# Side-chain substitutions in a nanobody against human testicular acid phosphatase

The target was human testicular acid phosphatase (ACP4): LPEGPLVFVALVFRHGDRAPLASYPMDPHKEVASTLWPRGLGQLTTEGVRQQLELGRFLRSRYEAFLSPEYRREEVYIRSTDFDRTLESAQANLAGLFPEAAPGSPEARWRPIPVHTVPVAEDKLLRFPMRSCPRYHELLREATEAAEYQEALEGWTGFLSRLENFTGLSLVGEPLRRAWKVLDTLMCQQAHGLPLPAWASPDVLRTLAQISALDIGAHVGPPRAAEKAQLTGGILLNAILANFSRVQRLGLPLKMVMYSAHDSTLLALQGALGLYDGHTPPYAACLGFEFRKHLGNPAKDGGNVTVSLFYRNDSAHLPLPLSLPGCPAPCPLGRFYQLTAPARPPAHGVSCHGPYEAAIPPAPVVP

The starting nanobody, numbered sequentially along its chain, was: ELQLVESGGGLVQAGGSLTVSCAASGDEFSYYEMGWSRQAPGKERELVAEIYRGGSTYYADTVKGRFTISRDNAKNTLYLQMNSLKPEDTAMYYCAAGYEGSSSDEWDHWGQGTQVTVSG

Here is the predicted structure of the unmutated complex.
């Protein structure tokens, strides 16, 4: 089945390699952190810049026939969360995607490319719903109170106790998320050639990854995965579809929208698509939405447009083609709308304060 | 690891003002997103205010316009200025810290709390 030409692309990608977000008390590399991480904790590293430049070059090659190598503001829109690492990642990506506009070109050819952002507290599009969404917290509590989650947590009691001893980090409160912080520190250090502590064996790292996967599954998966998505990744998915709908309806020149964000953004979007694969998106991972005309077939649903997905999670390999459950690629746009509808916010919106009647049990009613 | 200690709670008349503080130690304060939550008797803990590394803030609708969150990274201290206090603001107020850049819906560190009682 031949695919027709591209007409619109949406890209969501994680920032590049960064310094650890935090250190744990007994971290053997803590004393030399200013030497190891000269830009500071949580900041994009030189490797992170390289990864994003590489991603941009991959995108340049992939879209050579679709997107001019010259940046045109009416054709491309770039939005980032308001973090140094995501803003810098967007700039490095754009240097690869539009090399003539990159810094270092002669001044007559160099052209700054705007990266749009909003304040962190206001970013409901790219930030996984935060502490300001009580309804999401109710849904998460349901998942974490489930027997399966509690049984896994109990099964790791011994491991978590040893982790406290090795790290000096208290795990009181939310032990699984705090365990993730240890994993993050270890992975960042390993990626930069630092020796891991003797206690951080492959078995320990595997257990930390299992803990992370359980916690992510509670955040984006069942129970009530679709309702969780309506408050999170479904918002972004709706925006992607709405941008294409506007382009198509109004004949706009917009060809590409790019979102520079976080692993949690990609996880939430994967959750909304039913495509979470059990793994955390690596640095510079990119999920792409490709809208194409469907040659020779006037489809009833969504005209002659199909949607194909790809996931680039390893620069050493070709991007993975993805398909929605129930719609093999290339998915007709109408079917794509239909299958994703439960995970997208309804037209009347969704409330972070929950369904009004369901949030508080009513007083008993005697017939 | 980061340690958080609240102070400044007490009894105050309705319409009055009070500042609660949170002293941080044991880690680099400036790397954390910070916030205040409160828990009234018989109710679930609720978010009151947040302040991010870049200085942007969030306020719950119930306190917007009356409360001001601020931080002093040089003193490793988080503040909540509470004005026009109402009896409904009576609660244990908790300082909390979270690592930046995550869509985490939980805080990583909590203080022990300071009681604020608004009489009426």
């Amino acid at each position: 089945l031949p695919e027709g030409p591209l007409v619109f692309v949406a890209l969501v990608f994680r920032h590049g390699d960064r310094a650890p977000l935090a250190s744990y008390p007994m971290d053997p590399h803590k004393e030399v952190a200013s030497t190891l991480w000269p830009r500071g904790l949580g900041q994009l590293t030189t490797e992170g810049v390289r990864q994003q430049l590489e991603l941009g070059r991959f995108l340049r090659s992939r879209y050579e026939a679709f997107l001019s190598p010259e940046y045109r503001r009416e054709e491309v829109y770039i939005r980032s969360t308001d973090f140094d690492r995501t803003l810098e990642s967007a700039q490095a990506n754009l240097a690869g995607l539009f090399p003539e506009a990159a810094p270092g070109s002669p001044e007559a050819r160099w052209r700054p490319i705007p990266v749009h952002t909003v304040p962190v507290a206001e970013d409901k599009l790219l930030r996984f719903p935060m502490r300001s969404c009580p309804r999401y917290h109710e849904l998460l509590r349901e998942a974490t109170e489930a027997a399966e989650y509690q049984e896994a947590l109990e099964g790791w009691t011994g491991f978590l106790s040893r982790l406290e001893n090795f790290t000096g980090l208290s795990l009181v409160g939310e032990p699984l998320r705090r365990a993730w912080k240890v994993l993050d520190t270890l992975m960042c250090q390993q990626a930069h050639g630092l020796p891991l502590p003797a206690w951080a064996s492959p078995d320990v790292l595997r257990t930390l990854a299992q803990i992370s996967a359980l916690d992510i599954g509670a955040h984006v998966g069942p129970p009530r995965a679709a309702e969780k998505a309506q408050l999170t990744g479904g918002i972004l998915l709706n925006a992607i579809l709405a941008n294409f709908s506007r382009v198509q309806r109004l004949g706009l020149p917009l060809k590409m929208v790019m979102y520079s964000a976080h692993d949690s953004t990609l996880l939430a979007l994967q959750g909304a698509l039913g495509l979470y694969d059990g793994h955390t998106p690596p640095y510079a991972a990119c999920l792409g939405f490709e809208f194409r005309k469907h040659l020779g077939n006037p489809a009833k649903d969504g005209g002659n447009v199909t949607v194909s997905l790809f996931y680039r999670n390893d620069s050493a390999h070709l991007p993975l083609p993805l398909s929605l459950p129930g719609c093999p690629a290339p998915c007709p746009l109408g079917r794509f709308y239909q299958l994703t509808a439960p995970a997208r916010p309804p037209a009347h919106g969704v409330s972070c304060h929950g369904p009004y009647e369901a949030a508080i049990p009513p007083a008993p009613v005697v017939p | 690891e980061l340690q958080l200690v609240e102070s400044g709670g007490g009894l105050v008349q309705a319409g009055g003002s009070l500042t609660v503080s949170c002293a941080a130690s044991g880690d680099e304060f400036s790397y954390y997103e910070m916030g205040w939550s409160r828990q009234a008797p018989g109710k679930e803990r609720e978010l009151v205010a947040e302040i991010y590394r870049g200085g942007s803030t969030y306020y719950a609708d119930t306190v917007k316009g009356r409360f001001t969150i601020s931080r002093d990274n040089a003193k490793n201290t988080l503040y909540l200025q509470m004005n026009s206090l109402k009896p409904e603001d009576t609660a244990m107020y908790y300082c909390a810290a979270g690592y930046e850049g995550s869509s985490s819906d939980e805080w990583d560190h909590w203080g022990q709390g300071t009681q604020v009682t608004v009489s009426g």

All structures and effects described here were predicted by computation, and none was tested experimentally.

## CDR2 and the central CDR3 loop

Round 1 changed binder tyrosine 52 to valine, serine 56 to tyrosine and glutamate 100 to aspartate, and was predicted to be severely damaging. Tyr52 had rested against target Val120 and Ala121, with Ser56 grazing the same patch, while Glu100 had touched target Phe83 and paired with Arg85. Shortening two contacting side chains may have removed this support, but the variant could not be placed reliably and no single substitution could be blamed. The starting design remained the reference, meaning the best design so far.

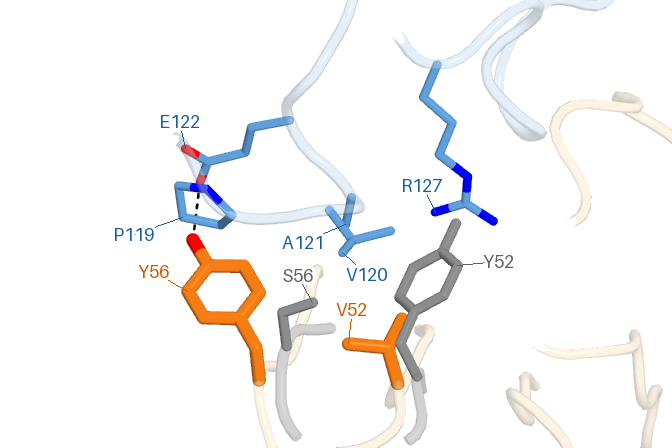
Serine 56 to tyrosine and tyrosine 52 to valine near target Val120 and Ala121, with old side chains gray, new ones orange and target residues blue. Only one of the repeated predictions is pictured each time, with dashes for its possible hydrogen bonds; the text counts only contacts that most of the models share.

In round 2, binder tyrosine 58 to tryptophan was predicted to be tolerated, without benefit. Either ring lay against target Ser132, so the larger one apparently found little more to grip. The reference was unchanged.

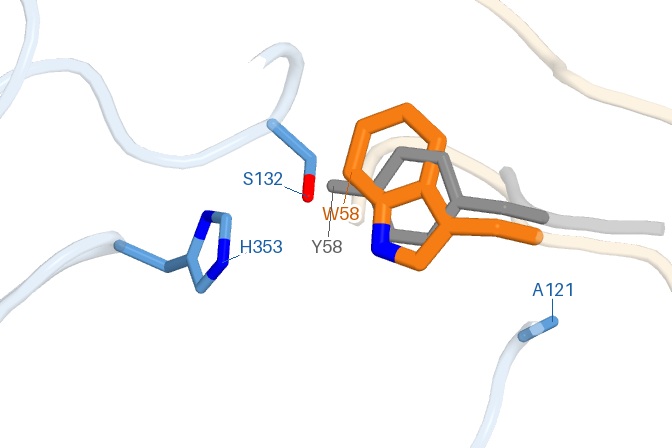
Tyrosine 58 to tryptophan, with target Ala121, Ser132 and His353.

Round 3 combined binder tyrosine 58 to tryptophan with serine 102 to glutamate, and was predicted to boost binding. Ser102 had scarcely reached the target, whereas Glu102 formed salt bridges with target Arg14 and Arg18 and hydrogen bonds with His15 and His262. This basic pocket plausibly suited a carboxylate well enough to offset repulsion from nearby target Asp263. Because Trp58 alone had been neutral, the glutamate probably supplied the gain. Both substitutions entered the reference.

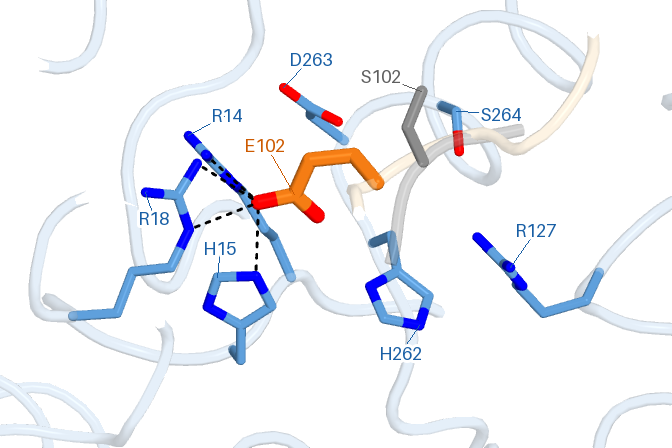
Serine 102 to glutamate among target Arg14, His15, Arg18, His262 and Asp263.

## CDR3 positions 103 and 104 and the surrounding loops

Round 4 changed binder serine 56 to isoleucine, serine 104 to glutamine and histidine 109 to glutamine; the variant was expected to be a weaker binder and was set aside. Ile56 traded a hydrogen bond to the backbone of target Ala121 for nonpolar contact with Pro119 and Ala121. Gln104 kept serine's bonds to target Arg127 and Arg131, and position 109 stayed peripheral. The lost hydrogen bond may have contributed, as may a lost salt bridge between binder Glu50 and target Arg131.

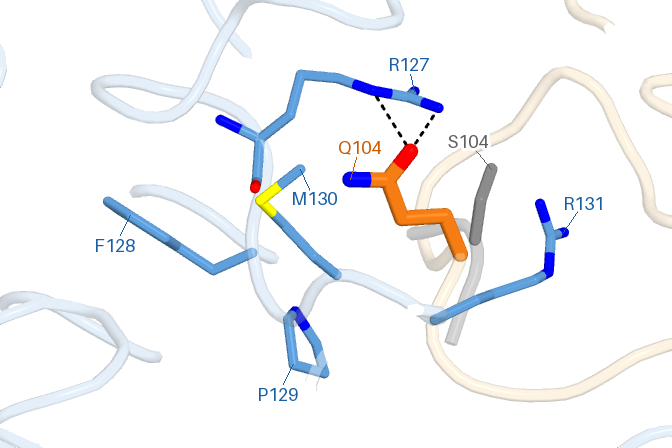
Serine 104 to glutamine beside target Arg127, Phe128 and Arg131.

Round 5 changed binder tyrosine 31 to serine, tyrosine 52 to phenylalanine, serine 104 to aspartate and aspartate 108 to tryptophan, and was predicted to destabilize the complex greatly. Trp108 lay against target Ala22, Trp180 and Lys181, but forfeited aspartate's salt bridges to Arg177 and Lys181. Ser31 lost target Leu41, Asp104 left target Arg127 and Arg131 for Arg177, and only Phe52 preserved its predecessor's contacts. The nanobody also shifted, further obscuring individual effects. None of these substitutions was kept.

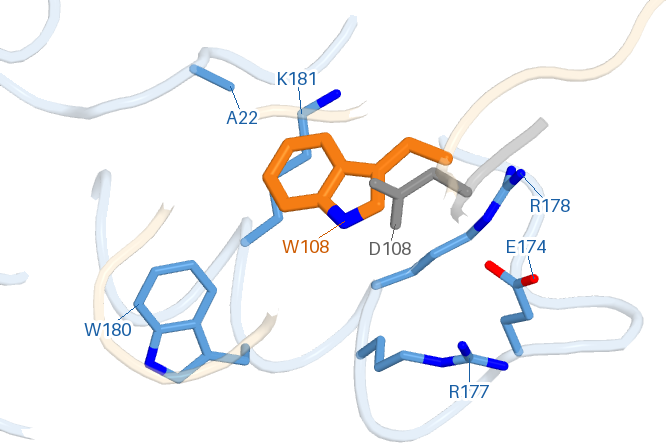
Aspartate 108 to tryptophan, with target Ala22, Arg177, Trp180 and Lys181.

Round 6 changed binder aspartate 27 to serine, glutamate 28 to threonine, arginine 53 to serine, serine 103 to tyrosine and serine 104 to phenylalanine. The set was predicted to be advantageous and became the reference. Where Ser103 had made only glancing contact, Tyr103 settled against target Trp180 and Ile216 and hydrogen-bonded to Asp215. Phe104 exchanged serine's polar bonds for a largely hydrophobic pocket formed by target Phe128, Ile216, His219, Val220, Ser264 and Leu267. Since the other three positions made no lasting contact, burial of the two rings was the likeliest explanation, although neither was isolated.

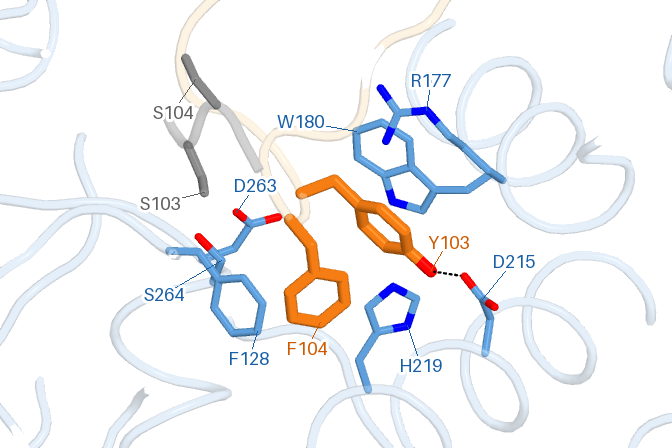
Serine 103 to tyrosine and serine 104 to phenylalanine near target Phe128, Trp180, Asp215 and His219, with the old binder laid onto the new pose.

## CDR3 beside target Arg127, Phe128 and Arg131

In round 7, binder threonine 28 to glutamate and aspartate 105 to glutamate were predicted to leave binding essentially unchanged, and were not adopted. Glu28 gained a hydrogen bond to the backbone of target Ser23. Glu105 reproduced aspartate's salt bridge to target Arg127 and its backbone bond to Arg131.

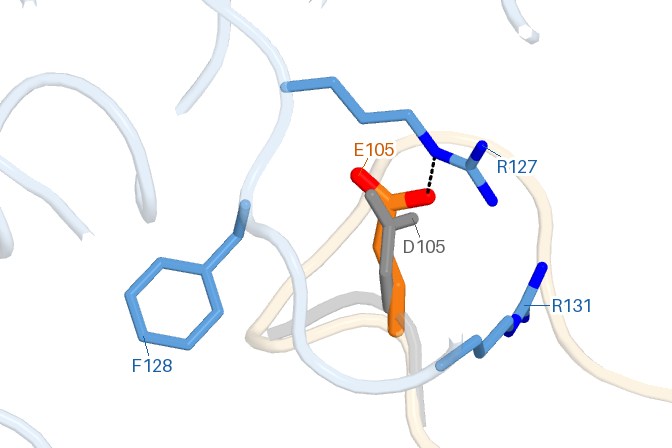
Aspartate 105 to glutamate, with target Arg127, Phe128 and Arg131.

Round 8 made binder aspartate 105 to glutamate alone, which was predicted to be neutral. The same polar links persisted, suggesting that either acid could reach target Arg127. The reference stood.

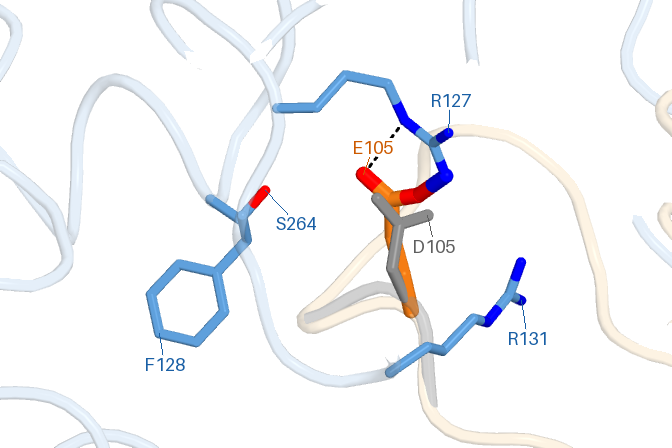
Aspartate 105 to glutamate beside target Arg127 and Arg131.

Binder phenylalanine 104 to tryptophan, in round 9, was predicted to be tolerated but was not retained. The indole occupied the same pocket, additionally touching target Met130 and hydrogen-bonding to Asp215 and His219. Losses elsewhere, including contact between binder Tyr103 and target Ile216, may have cancelled these additions.

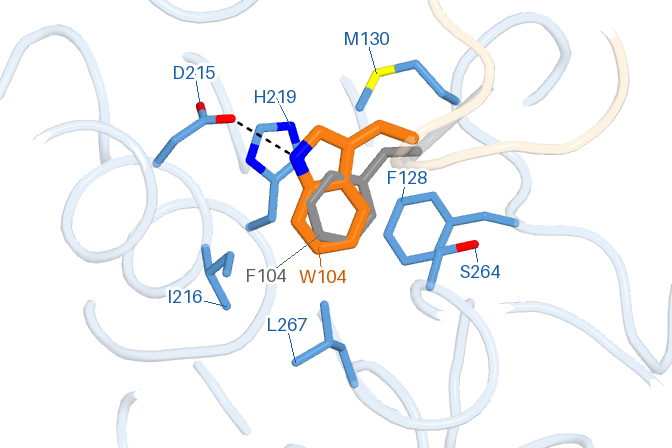
Phenylalanine 104 to tryptophan among target Phe128, Met130, Asp215 and His219.

Round 10 paired binder glycine 98 to threonine with aspartate 105 to glutamate, and was predicted to stabilize the complex slightly. Glu105 now formed salt bridges with both target Arg127 and Arg131, while Thr98, like glycine, only brushed Arg131. The added bridge may have helped, but glutamate alone had been neutral, and the contacts did not reveal threonine's role. Both substitutions joined the reference.

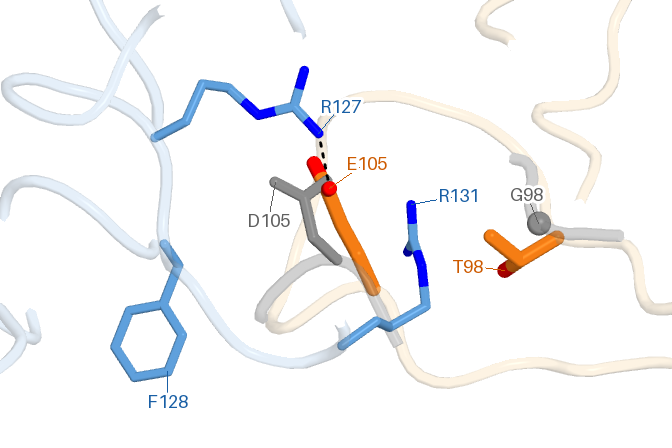
Glycine 98 to threonine and aspartate 105 to glutamate, with target Arg127, Phe128 and Arg131.

## Aromatic contacts of CDR3 and CDR1

Round 11 changed binder glutamate 100 to leucine, glycine 101 to tryptophan and phenylalanine 104 to histidine, and was predicted to diminish binding sharply. Leu100 still touched target Phe83, but the backbone bonds from position 101 to target Arg85 and His262 disappeared as the nanobody shifted. His104 left the hydrophobic pocket for target Arg177 and Trp180. Bulk in place of glycine may have displaced the loop, or the more polar histidine may have anchored it poorly. The variant was discarded.

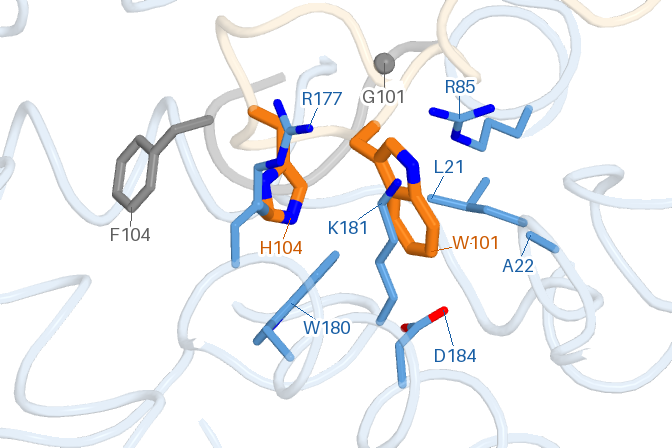
Glycine 101 to tryptophan and phenylalanine 104 to histidine, with target Leu21, Arg85, Arg177 and Trp180.

Round 12 changed binder threonine 98 to glycine, phenylalanine 104 to tryptophan and tryptophan 107 to phenylalanine, with no appreciable effect on predicted binding. Gly98 made no stable contact, and Trp104 filled the pocket and bonded to target His219. Phe107 stayed against target Arg131 but lost a backbone bond to Arg177, while position 104 gained one, perhaps in compensation. The reference was retained.

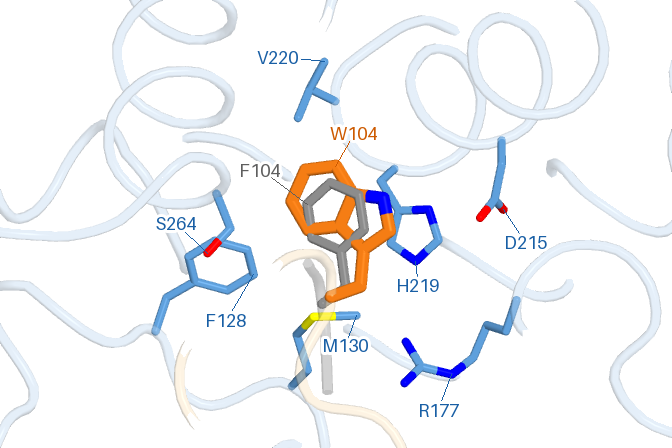
Phenylalanine 104 to tryptophan near target Phe128, Arg177 and His219.

In round 13, binder tyrosine 31 to histidine and threonine 57 to tyrosine were predicted to be tolerated, without displacing the reference. His31 maintained contact with target Leu41, suggesting that a smaller ring sufficed. Position 57 only skimmed target Ala121 with either side chain.

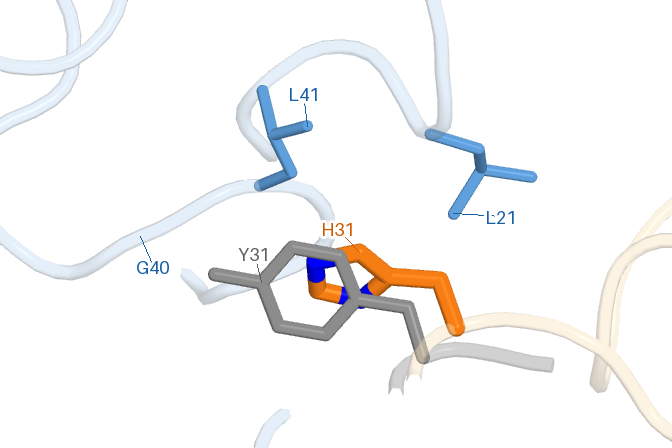
Tyrosine 31 to histidine, with target Leu21, Gly40 and Leu41.

Round 14 changed binder phenylalanine 104 to tryptophan and tryptophan 107 to phenylalanine; the variant was expected to bind about as well as the reference and was not adopted. Trp104 again bonded to target His219, and Phe107 again lay on target Arg131. The similarity to round 12 implied that Thr98 mattered little in this background.

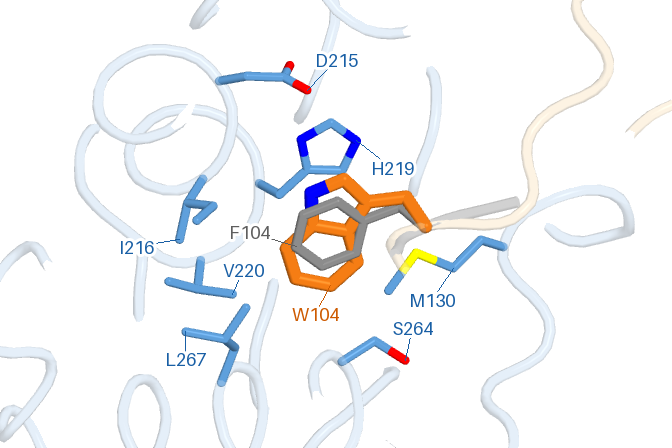
Phenylalanine 104 to tryptophan among target Met130, Ile216, His219 and Leu267.

## The interface as a whole

The best design came from round 10. It was expected to be a far stronger binder than the starting nanobody, although its interface was modelled with only moderate confidence. It carried Ser27, Thr28, Ser53, Trp58, Thr98, Glu102, Tyr103, Phe104 and Glu105.

Its sequence was: ELQLVESGGGLVQAGGSLTVSCAASGSTFSYYEMGWSRQAPGKERELVAEIYSGGSTWYADTVKGRFTISRDNAKNTLYLQMNSLKPEDTAMYYCAATYEGEYFEEWDHWGQGTQVTVSG

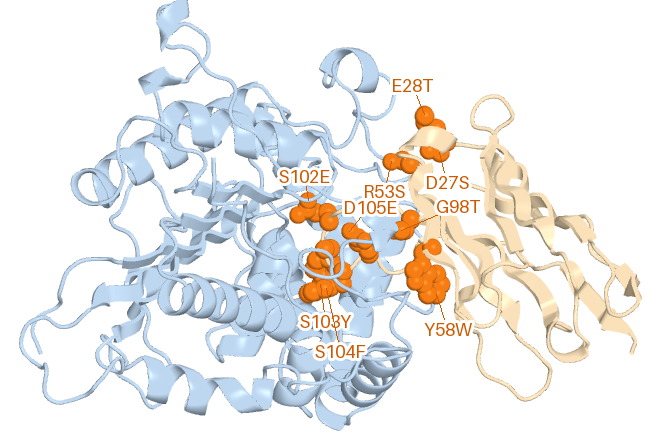
The whole final complex, with the target pale blue, the binder pale orange and side chains that differ from the start as orange spheres.

The predictions favored an interface carried by CDR3, with acids facing the target's basic residues and rings on its nonpolar surfaces. They favored glutamate at binder position 102, beside target Arg14, Arg18 and Arg85; tyrosine at 103, against Trp180 and Asp215; and phenylalanine or tryptophan at 104, in the pocket around Ile216, Val220 and Leu267. Acids at binder positions 33, 50 and 105 complemented the target's Arg127 and Arg131 patch, as binder Asp108 did target Arg177 and Lys181. Rings at binder positions 31, 52 and 107 provided supporting contacts, with some latitude in size at 31 and 107.

Enlarging the rings at binder positions 58 and 104 brought no predicted benefit. The changes to avoid were seen only in combinations, so each remained a suspect rather than a proven cause: removing the ring at 31 or 52, replacing Ser56 or Gly101 with something bulky, altering Glu100, removing the charge at 108, and placing glutamine, aspartate or histidine at 104.